# A minibinder against ribose-5-phosphate isomerase B

The target is ribose-5-phosphate isomerase B from Actinomycetes, an enzyme that interconverts ribose 5-phosphate and ribulose 5-phosphate. The site is a mostly helical surface where small nonpolar side chains lie among polar and charged ones.

Target sequence: MRVYLGSDHAGFELKQQIIAHLEQSGHQPIDCGAFSYDADDDYPAFCIAAATRTVADPDSLGIVLGGSGNGEQIAANKVPGARCALAWSVETAQLAREHNNAQLIGIGGRMHTVAEALAIVDAFVTTPWSKAPRHQRRIDILAEYERTHQAPPVPGAVG

Starting binder, 64 residues: MTIKIKESEDSQRLVALFLAQAKEQGFDTREANSALSAFLEENRELEEYSEEQFAEFLKSYKKR

Structure prediction before any mutation:
């Protein structure tokens, strides 16, 4: 599996450990930066690069990393067509794949032991998209809104 | 045979071995990931982990 990764300094060390783990597991990690530790760097460029490349590559996944993962997830989701979930457990990573066809997850490097983070990554990269029609319908609503900027109808709304 | 792994020193080996162990016990990939995650979260205070500890956990986990 090709996996694009982006992080700032707060996620840098964990990103290197995830890259090594993915290689040893027979996957193909692709580092989108940061490429060296720089305590003053800013996460958006790295996360947007990872998300852009992931969306452009239909058979890939992506991982963005920082302190909490929140900002990295937000940055990735600015890329048109990206679906980046925050994964703070194996269960949320599994659901992100199964229910949301998330191409990316954000992971907070301060939120987990390394082993816990690696388990989240393994769950993410090994869990298939379910292709359930109800989940696809919801993804399509998001895609239509992104394309048109027309708010979807709210069921039961008057006026 | 007893293999003990310090999470702080060899997280990759810990994850790989214990996922393989769960699959050998009949867990599919999804269940193996869930079982390993639960084990790590419920035993964060341990400095070392062994195959015997995880085997005992898996017996209990299957009953959930």
């Amino acid at each position: 599996m090709r996996v694009y990764l982006g992080s700032d300094h707060a996620g840098f060390e964990l990103k290197q450990q995830i890259i090594a783990h993915l290689e040893q597991s027979g996957h193909q990690p692709i580092d989108c930066g940061a490429f060296s530790y720089d305590a003053d760097d800013d996460y958006p460029a790295f996360c947007i690069a990872a998300a852009t490349r992931t969306v452009a590559d239909p058979d890939s996944l992506g991982i963005v990393l920082g302190g909490s993962g929140n900002g990295e997830q937000i940055a990735a989701n600015k890329v048109p067509g990206a679906r980046c979930a925050l994964a703070w457990s194996v269960e949320t990573a599994q659901l992100a794949r199964e229910h949301n066809n998330a191409q990316l997850i954000g992971i907070g490097g301060r939120m987990h032991t390394v082993a816990e983070a690696l388990a989240i990554v393994d769950a993410f990269v090994t869990t298939p998209w379910s292709k359930a029609p109800r989940h696809q319908r919801r993804i399509d609503i998001l895609a239509e809104y992104e394309r048109t900027h027309q708010a979807p109808p709210v069921p039961g709304a008057v006026g | 045979m007893t293999i003990k792994i310090k999470e702080s020193e060899d997280s990759q080996r810990l994850v790989a071995l214990f996922l393989a162990q769960a699959k050998e016990q009949g867990f599919d990939t999804r269940e193996a990931n869930s079982a390993l995650s639960a084990f790590l979260e419920e035993n964060r205070e341990l400095e070392e982990y062994s195959e015997e500890q995880f085997a005992e956990f898996l017996k209990s986990y299957k009953k959930r």

The binder's first helix lies against target A20, H21, V114, A115, L118 and D122. Its second helix reaches target V90, Q94, E98, A115, E116, A123 and T126. All structures and binding outcomes described here are computed, and none is measured. Each candidate is made from, and compared with, the best design so far, called the reference.

## The first helix and the start of the second

The first candidate tries Q12->R; binding to the target rises, per the model. In the binder's first helix, Q12 rests against target A20, H21 and L118. Arginine keeps these contacts and adds hydrogen bonds to target Q17 and Q24. Its long stem appears to preserve the packing while its guanidinium group reaches the amides beyond. This candidate becomes the reference.

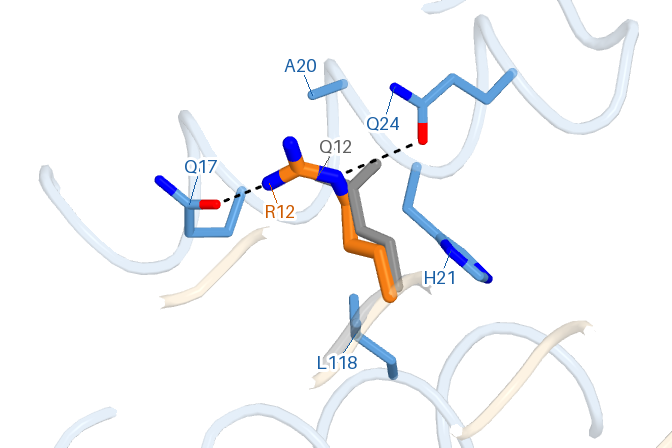
Q12->R, with the old side chain in gray, the new one in orange, and target Q17, A20, H21, Q24 and L118 in blue. Only one of the repeated predictions is pictured each time, with dashes for its possible hydrogen bonds; the discussion ignores those that don't recur across predictions.

With S11->F, R30->H and N33->H introduced, predicted affinity falls sharply. In the reference, binder S11 sits against target V114 and A115. On the second helix, R30 forms a salt bridge with target E98, while N33 touches target A123 and hydrogen-bonds to T126. The candidate cannot be placed reliably. Crowding by the rings and loss of the charge pair are both plausible causes.

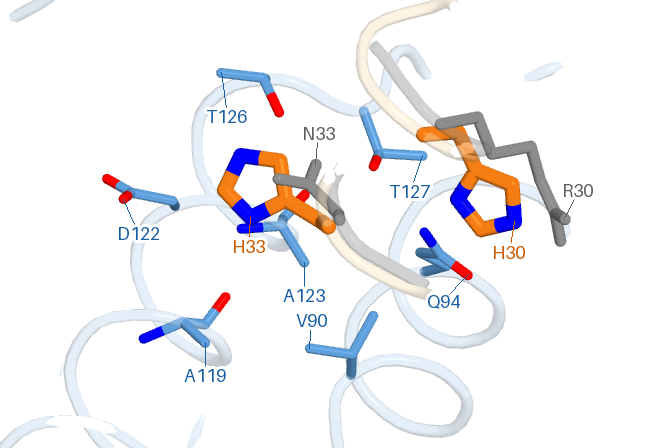
N33->H and R30->H, laid onto the reference pose near target Q94, A123 and T126.

The pairing of E9->R and R30->P is a large predicted regression from the reference. Binder E9, in the first helix, only grazes target Q17, whereas R30 pairs with target E98 and makes a backbone hydrogen bond to Q94. No dependable complex emerges. Proline removes the charge and may distort the helix, though the charge reversal at position 9 could also contribute.

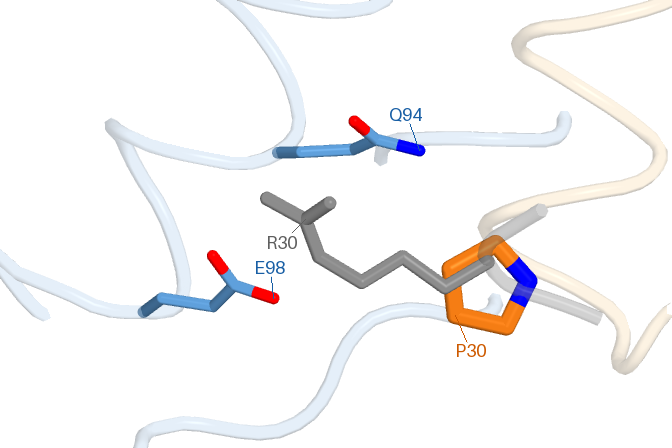
R30->P, laid onto the reference pose beside target Q94 and E98.

The next candidate tries E7->T and S11->L; modelled binding drops steeply. Binder E7, a loop residue, hydrogen-bonds to the backbone of target V114 and A115 in the starting design but has no lasting contact in the reference. S11 lies against that same pair, where leucine may be too bulky. The new contacts are uncertain, and neither mutation is tested alone.

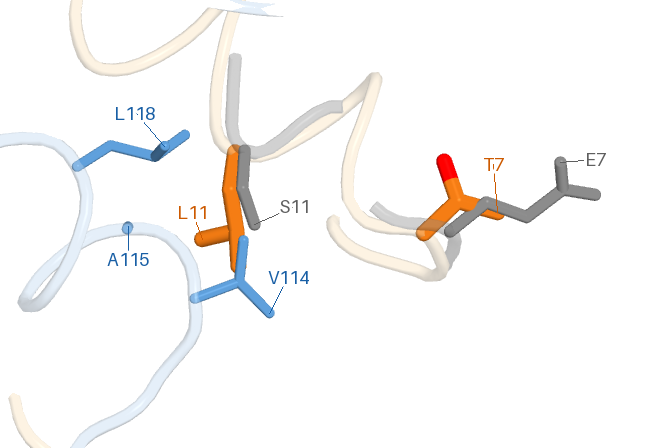
S11->L and E7->T, overlaid on the reference pose with target V114, A115 and L118.

With A16->R, D28->E and S34->Q introduced, predicted affinity rises. Binder A16, in the first helix, has no stable partner, but arginine reaches target Q24, lying against it and forming a hydrogen bond. Loop position 28 makes no steady contact either way, and both serine and glutamine at second-helix position 34 hydrogen-bond to target Q94. The added contact makes R16 a likely contributor, although its effect is not isolated. All three mutations enter the reference.

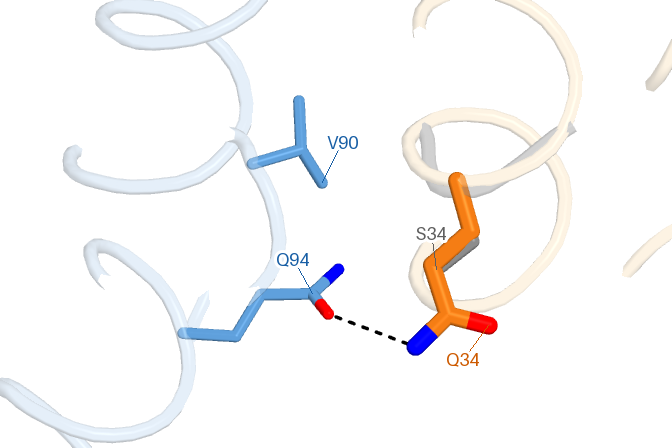
S34->Q beside target V90 and Q94.

## The second helix and its adjoining loop

The combination of L40->Y and R44->L is predicted to fall far behind the reference. Binder L40, in the second helix, covers target A115 and E116, and R44 in the following loop forms a salt bridge with that glutamate. The model finds no convincing arrangement for the candidate. Leucine cannot supply the charge, and tyrosine may fit poorly in the space L40 occupies.

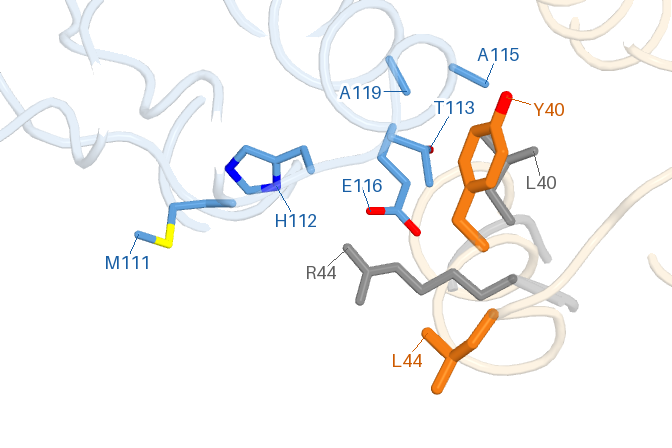
L40->Y and R44->L, laid onto the reference pose near target T113, A115, E116 and A119.

S37->K is tried alone; binding drops sharply, per the model. Binder S37, in the second helix, sits against target V90, and the lysine variant has no reliable placement. Here the loss belongs to one mutation. A long, charged side chain probably lacks both room and adequate hydration beside the nonpolar valine.

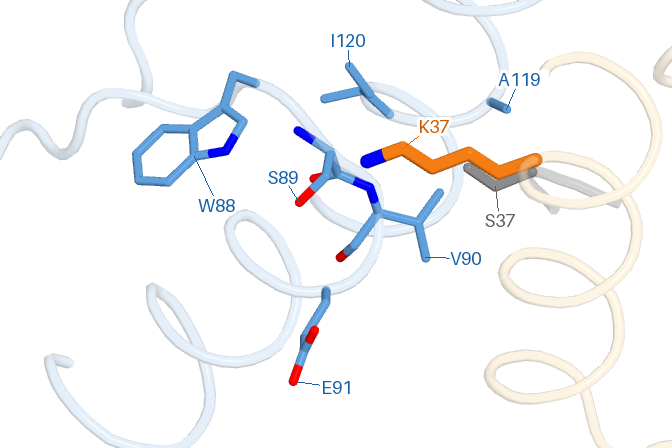
S37->K, overlaid on the reference pose among target W88, V90, A119 and I120.

## Polar contacts along both helices

With R12->W, V15->W and R44->Q introduced, computed affinity falls steeply. Binder V15 nestles against target H21, A115 and L118, close to where R12 bonds to target Q17 and Q24. The candidate's contacts are unresolved. Two indole rings may overfill this part of the interface, while glutamine at position 44 gives up the salt bridge to target E116.

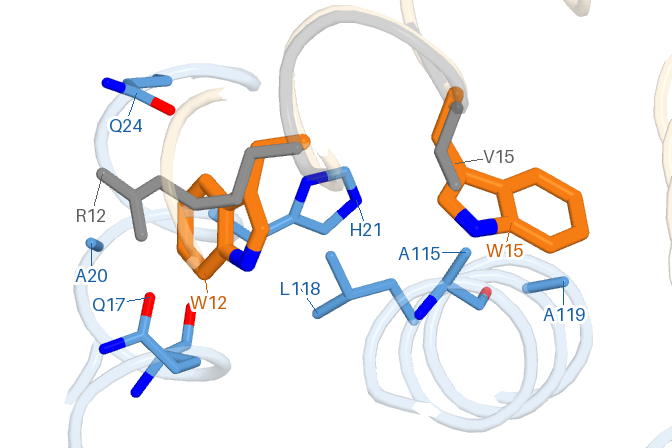
R12->W and V15->W, laid onto the reference pose with target Q17, H21, Q24, A115 and L118.

The candidate bearing R16->N and R30->N is a major predicted regression. Binder N16 loses the hydrogen bond to target Q24 and only brushes H21 and S25. Binder N30 keeps the backbone bond to target Q94 but trades packing there, and the E98 salt bridge, for hydrogen bonds to target E98 and T127. Binder V15 also loses touch with target L118. Short, neutral amides seem to be poor substitutes for arginine at one or both positions.

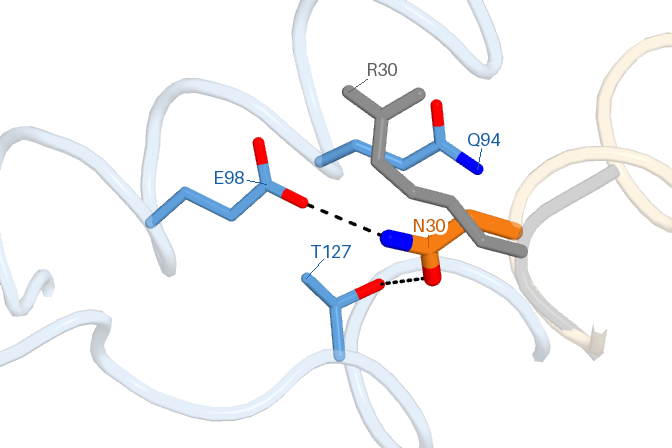
R30->N with target Q94, E98 and T127.

Another candidate tries N33->V, L40->R and R44->S; modelled binding drops heavily. No trustworthy pose results, so the explanation rests on chemistry. Valine's side chain cannot reproduce the hydrogen bond from binder N33 to target T126, and serine cannot form a salt bridge with target E116. An arginine at binder position 40, near that glutamate, does not rescue the combination.

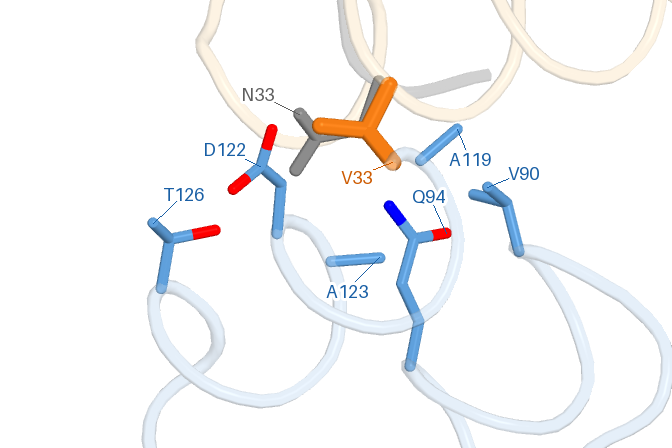
N33->V, overlaid on the reference pose near target D122, A123 and T126.

With N33->R introduced alone, predicted affinity falls far below that of the reference. Binder N33 fits against target A123 while bonding to T126. Arginine can also donate hydrogen bonds, and target D122 is nearby, yet the model cannot settle on a complex. The position seems to need a compact side chain with the proper reach.

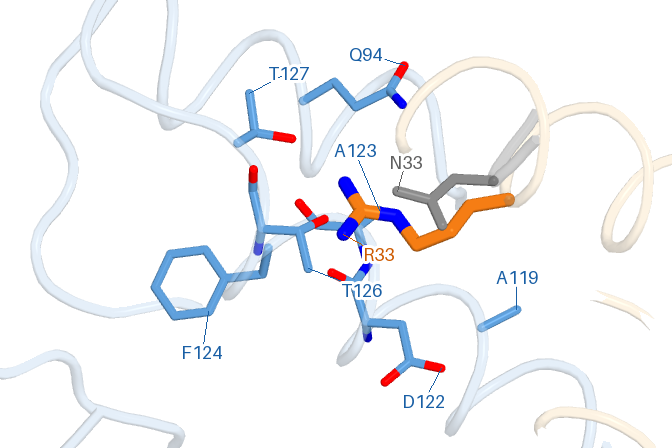
N33->R, laid onto the reference pose among target Q94, D122, A123 and T126.

## The first helix and its partners across the binding face

The single mutation L14->I brings essentially no predicted change from the reference. Binder L14 only skims target A115, and isoleucine makes no persistent contact. Elsewhere, binder E7 gains hydrogen bonds to target T113 and the backbone of V114 and A115, while binder S8 and R16 lose their packing against target Q17 and Q24, respectively. These shifts may offset one another. The reference keeps L14.

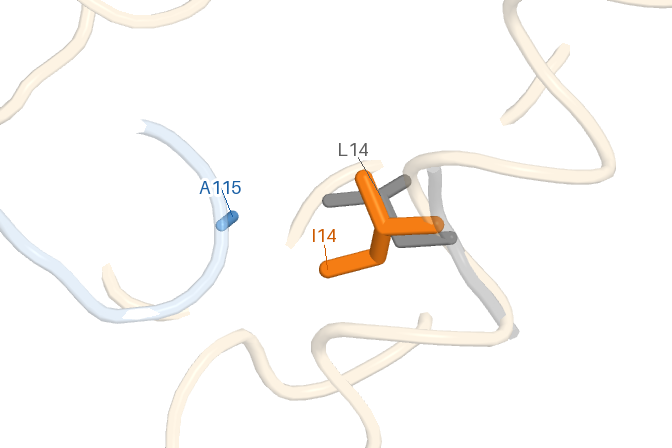
L14->I beside target A115.

S11->G, R30->L and N33->F are tried together; binding drops sharply, per the model. Glycine removes the side chain that meets target V114 and A115 and may loosen the first helix. Leucine cannot pair with target E98, and phenylalanine cannot replace the hydrogen bond to target T126. Without a credible pose, these possible causes remain entangled.

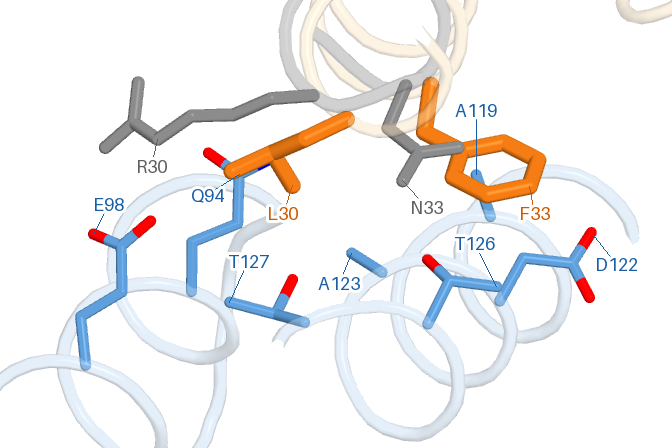
N33->F and R30->L, overlaid on the reference pose with target Q94, E98, A123 and T126.

With R12->Q, E41->N and R44->L introduced, expected affinity falls greatly. Binder position 12 returns to the glutamine that lacks bonds to target Q17 and Q24 in the starting design. Binder E41, in the second helix, scarcely meets target E116, but R44 forms a salt bridge with it. The new geometry is uncertain, though the loss is consistent with either arginine mattering.

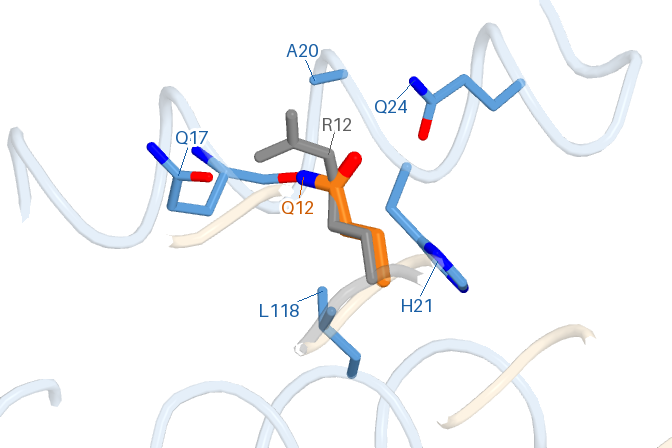
R12->Q, laid onto the reference pose near target Q17, H21, Q24 and L118.

On its own, S8->A is a large predicted step back from the reference. Binder S8, early in the first helix, rests against target Q17, and the alanine variant cannot be positioned with confidence. That modest contact does not explain so large a loss from removing a hydroxyl group.

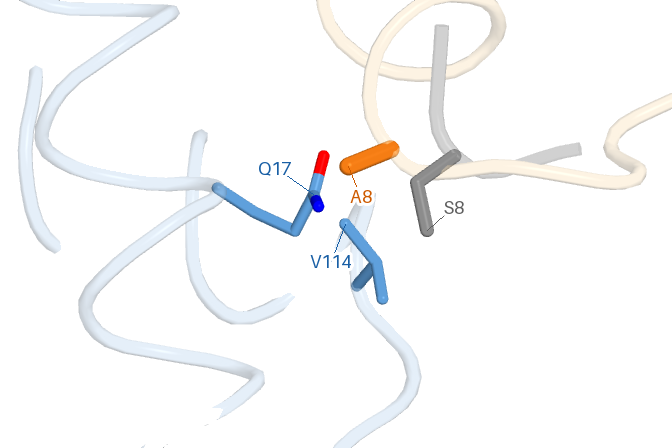
S8->A, overlaid on the reference pose with target Q17 and V114.

## The surface around target Q94 and D122

The next candidate tries R30->L, Q34->S and E41->R; computed binding drops steeply. In the reference, binder R30 and Q34 both engage target Q94, and E41 has only marginal contact with target E116. The candidate's own contacts are unclear. Loss of the salt bridge to target E98 is a reasonable suspect, since every candidate replacing R30 fares badly, but each also carries other mutations.

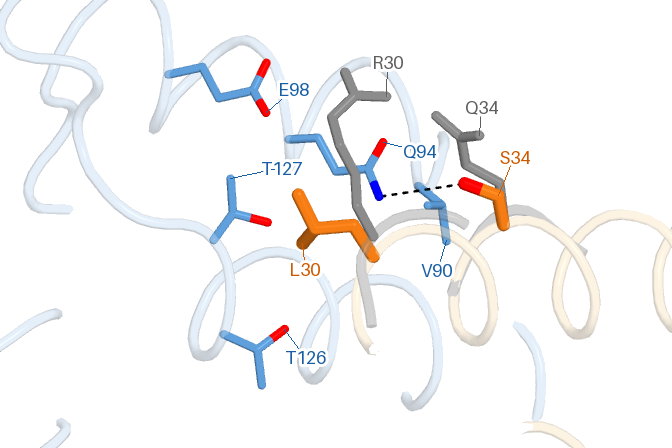
R30->L and Q34->S near target V90, Q94 and E98.

With L19->F and Q34->S introduced, predicted affinity rises. Binder F19, in the first helix, lies against target D122 as leucine does. The restored S34 only brushes target V90 and Q94, giving up the hydrogen bond to the latter. Binder L36 now meets target A119, while R44 loses its packing on target E116 but keeps the salt bridge. The broader ring, the smaller residue at position 34, or both may let the helices seat better. Both mutations pass into the reference.

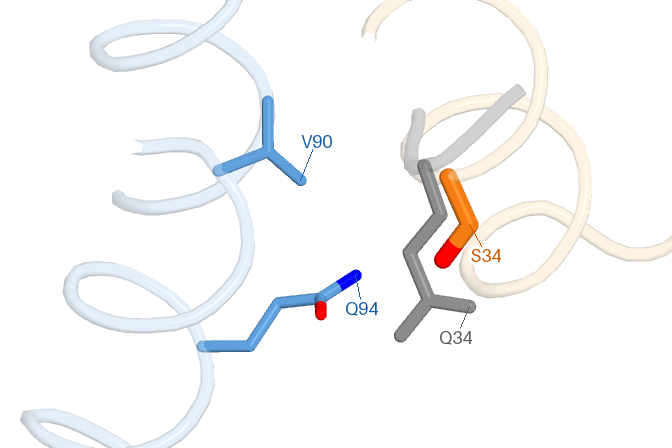
Q34->S beside target V90 and Q94.

The set T2->A, F19->T and N33->F is a severe predicted regression. Binder T2 lies in a loop with no regular target contact, so the other mutations are likelier causes, although no firm pose is available. Threonine offers less surface to target D122, and phenylalanine puts a bulky ring where binder N33 bonds to target T126.

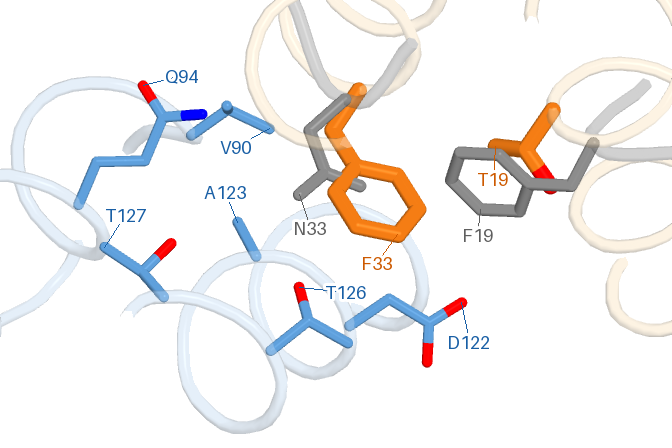
N33->F and F19->T with target D122, A123 and T126.

S8->N, E9->R and L36->G are tried together; binding drops sharply, per the model. In the reference, binder S8 touches target Q17, E9 grazes target Q24, and L36 rests on target A119. The candidate has no dependable placement. Glycine removes a nonpolar side chain and may destabilize the second helix, but the S8->A result suggests that replacing the serine could also be costly. The reference stands.

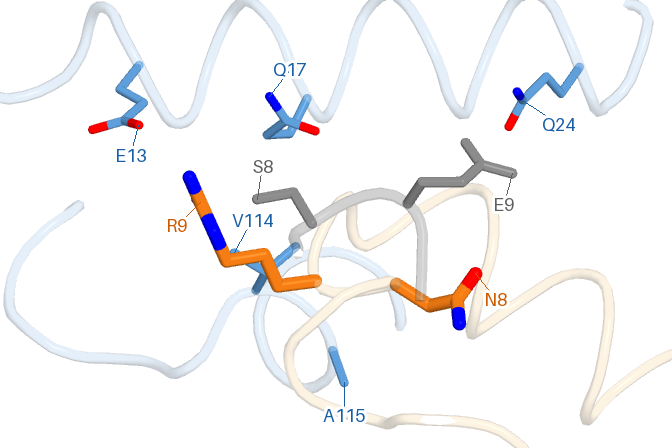
S8->N and E9->R, laid onto the reference pose near target E13, Q17, Q24 and V114.

## The interface as a whole

The best design overall is the candidate made with L19->F and Q34->S, which is predicted to bind far better than the start. It carries Q12->R, A16->R, L19->F and D28->E, with position 34 back at its original serine.

Final binder sequence: MTIKIKESEDSRRLVRLFFAQAKEQGFETREANSALSAFLEENRELEEYSEEQFAEFLKSYKKR

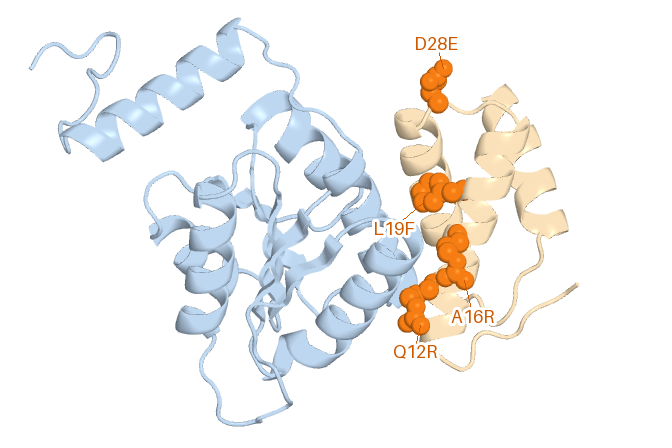
The whole final complex, with the target in pale blue, the binder in pale orange and the side chains that differ from the start as orange spheres.

The predictions favor a binder with long, positively charged side chains facing the site's amides and acids. R12 has the clearest support, lying across target A20, H21 and L118 while bonding to Q17 and Q24. Arginines are also favored at binder positions 16, 30 and 44, facing target Q24, E98 and E116 respectively, although that evidence comes from combined mutations.

Elsewhere the predictions favor compact residues: binder S8 against target Q17, S37 against target V90, and N33 against target A123 and T126. A single substitution at each is enough for a large computed loss. Binder S11, against target V114 and A115, appears similar but is never changed alone. Nonpolar binder residues V15, F19, L36 and L40 supply packing along the target helix that runs through A115, L118, A119 and D122.

The predictions disfavor long, charged side chains at binder positions 33 and 37, and the loss of serine at 8. With less certainty about individual causes, they also argue against replacing the interface arginines, putting large rings at 11, 12, 15, 33 or 40, and introducing glycine or proline into the contacting helices.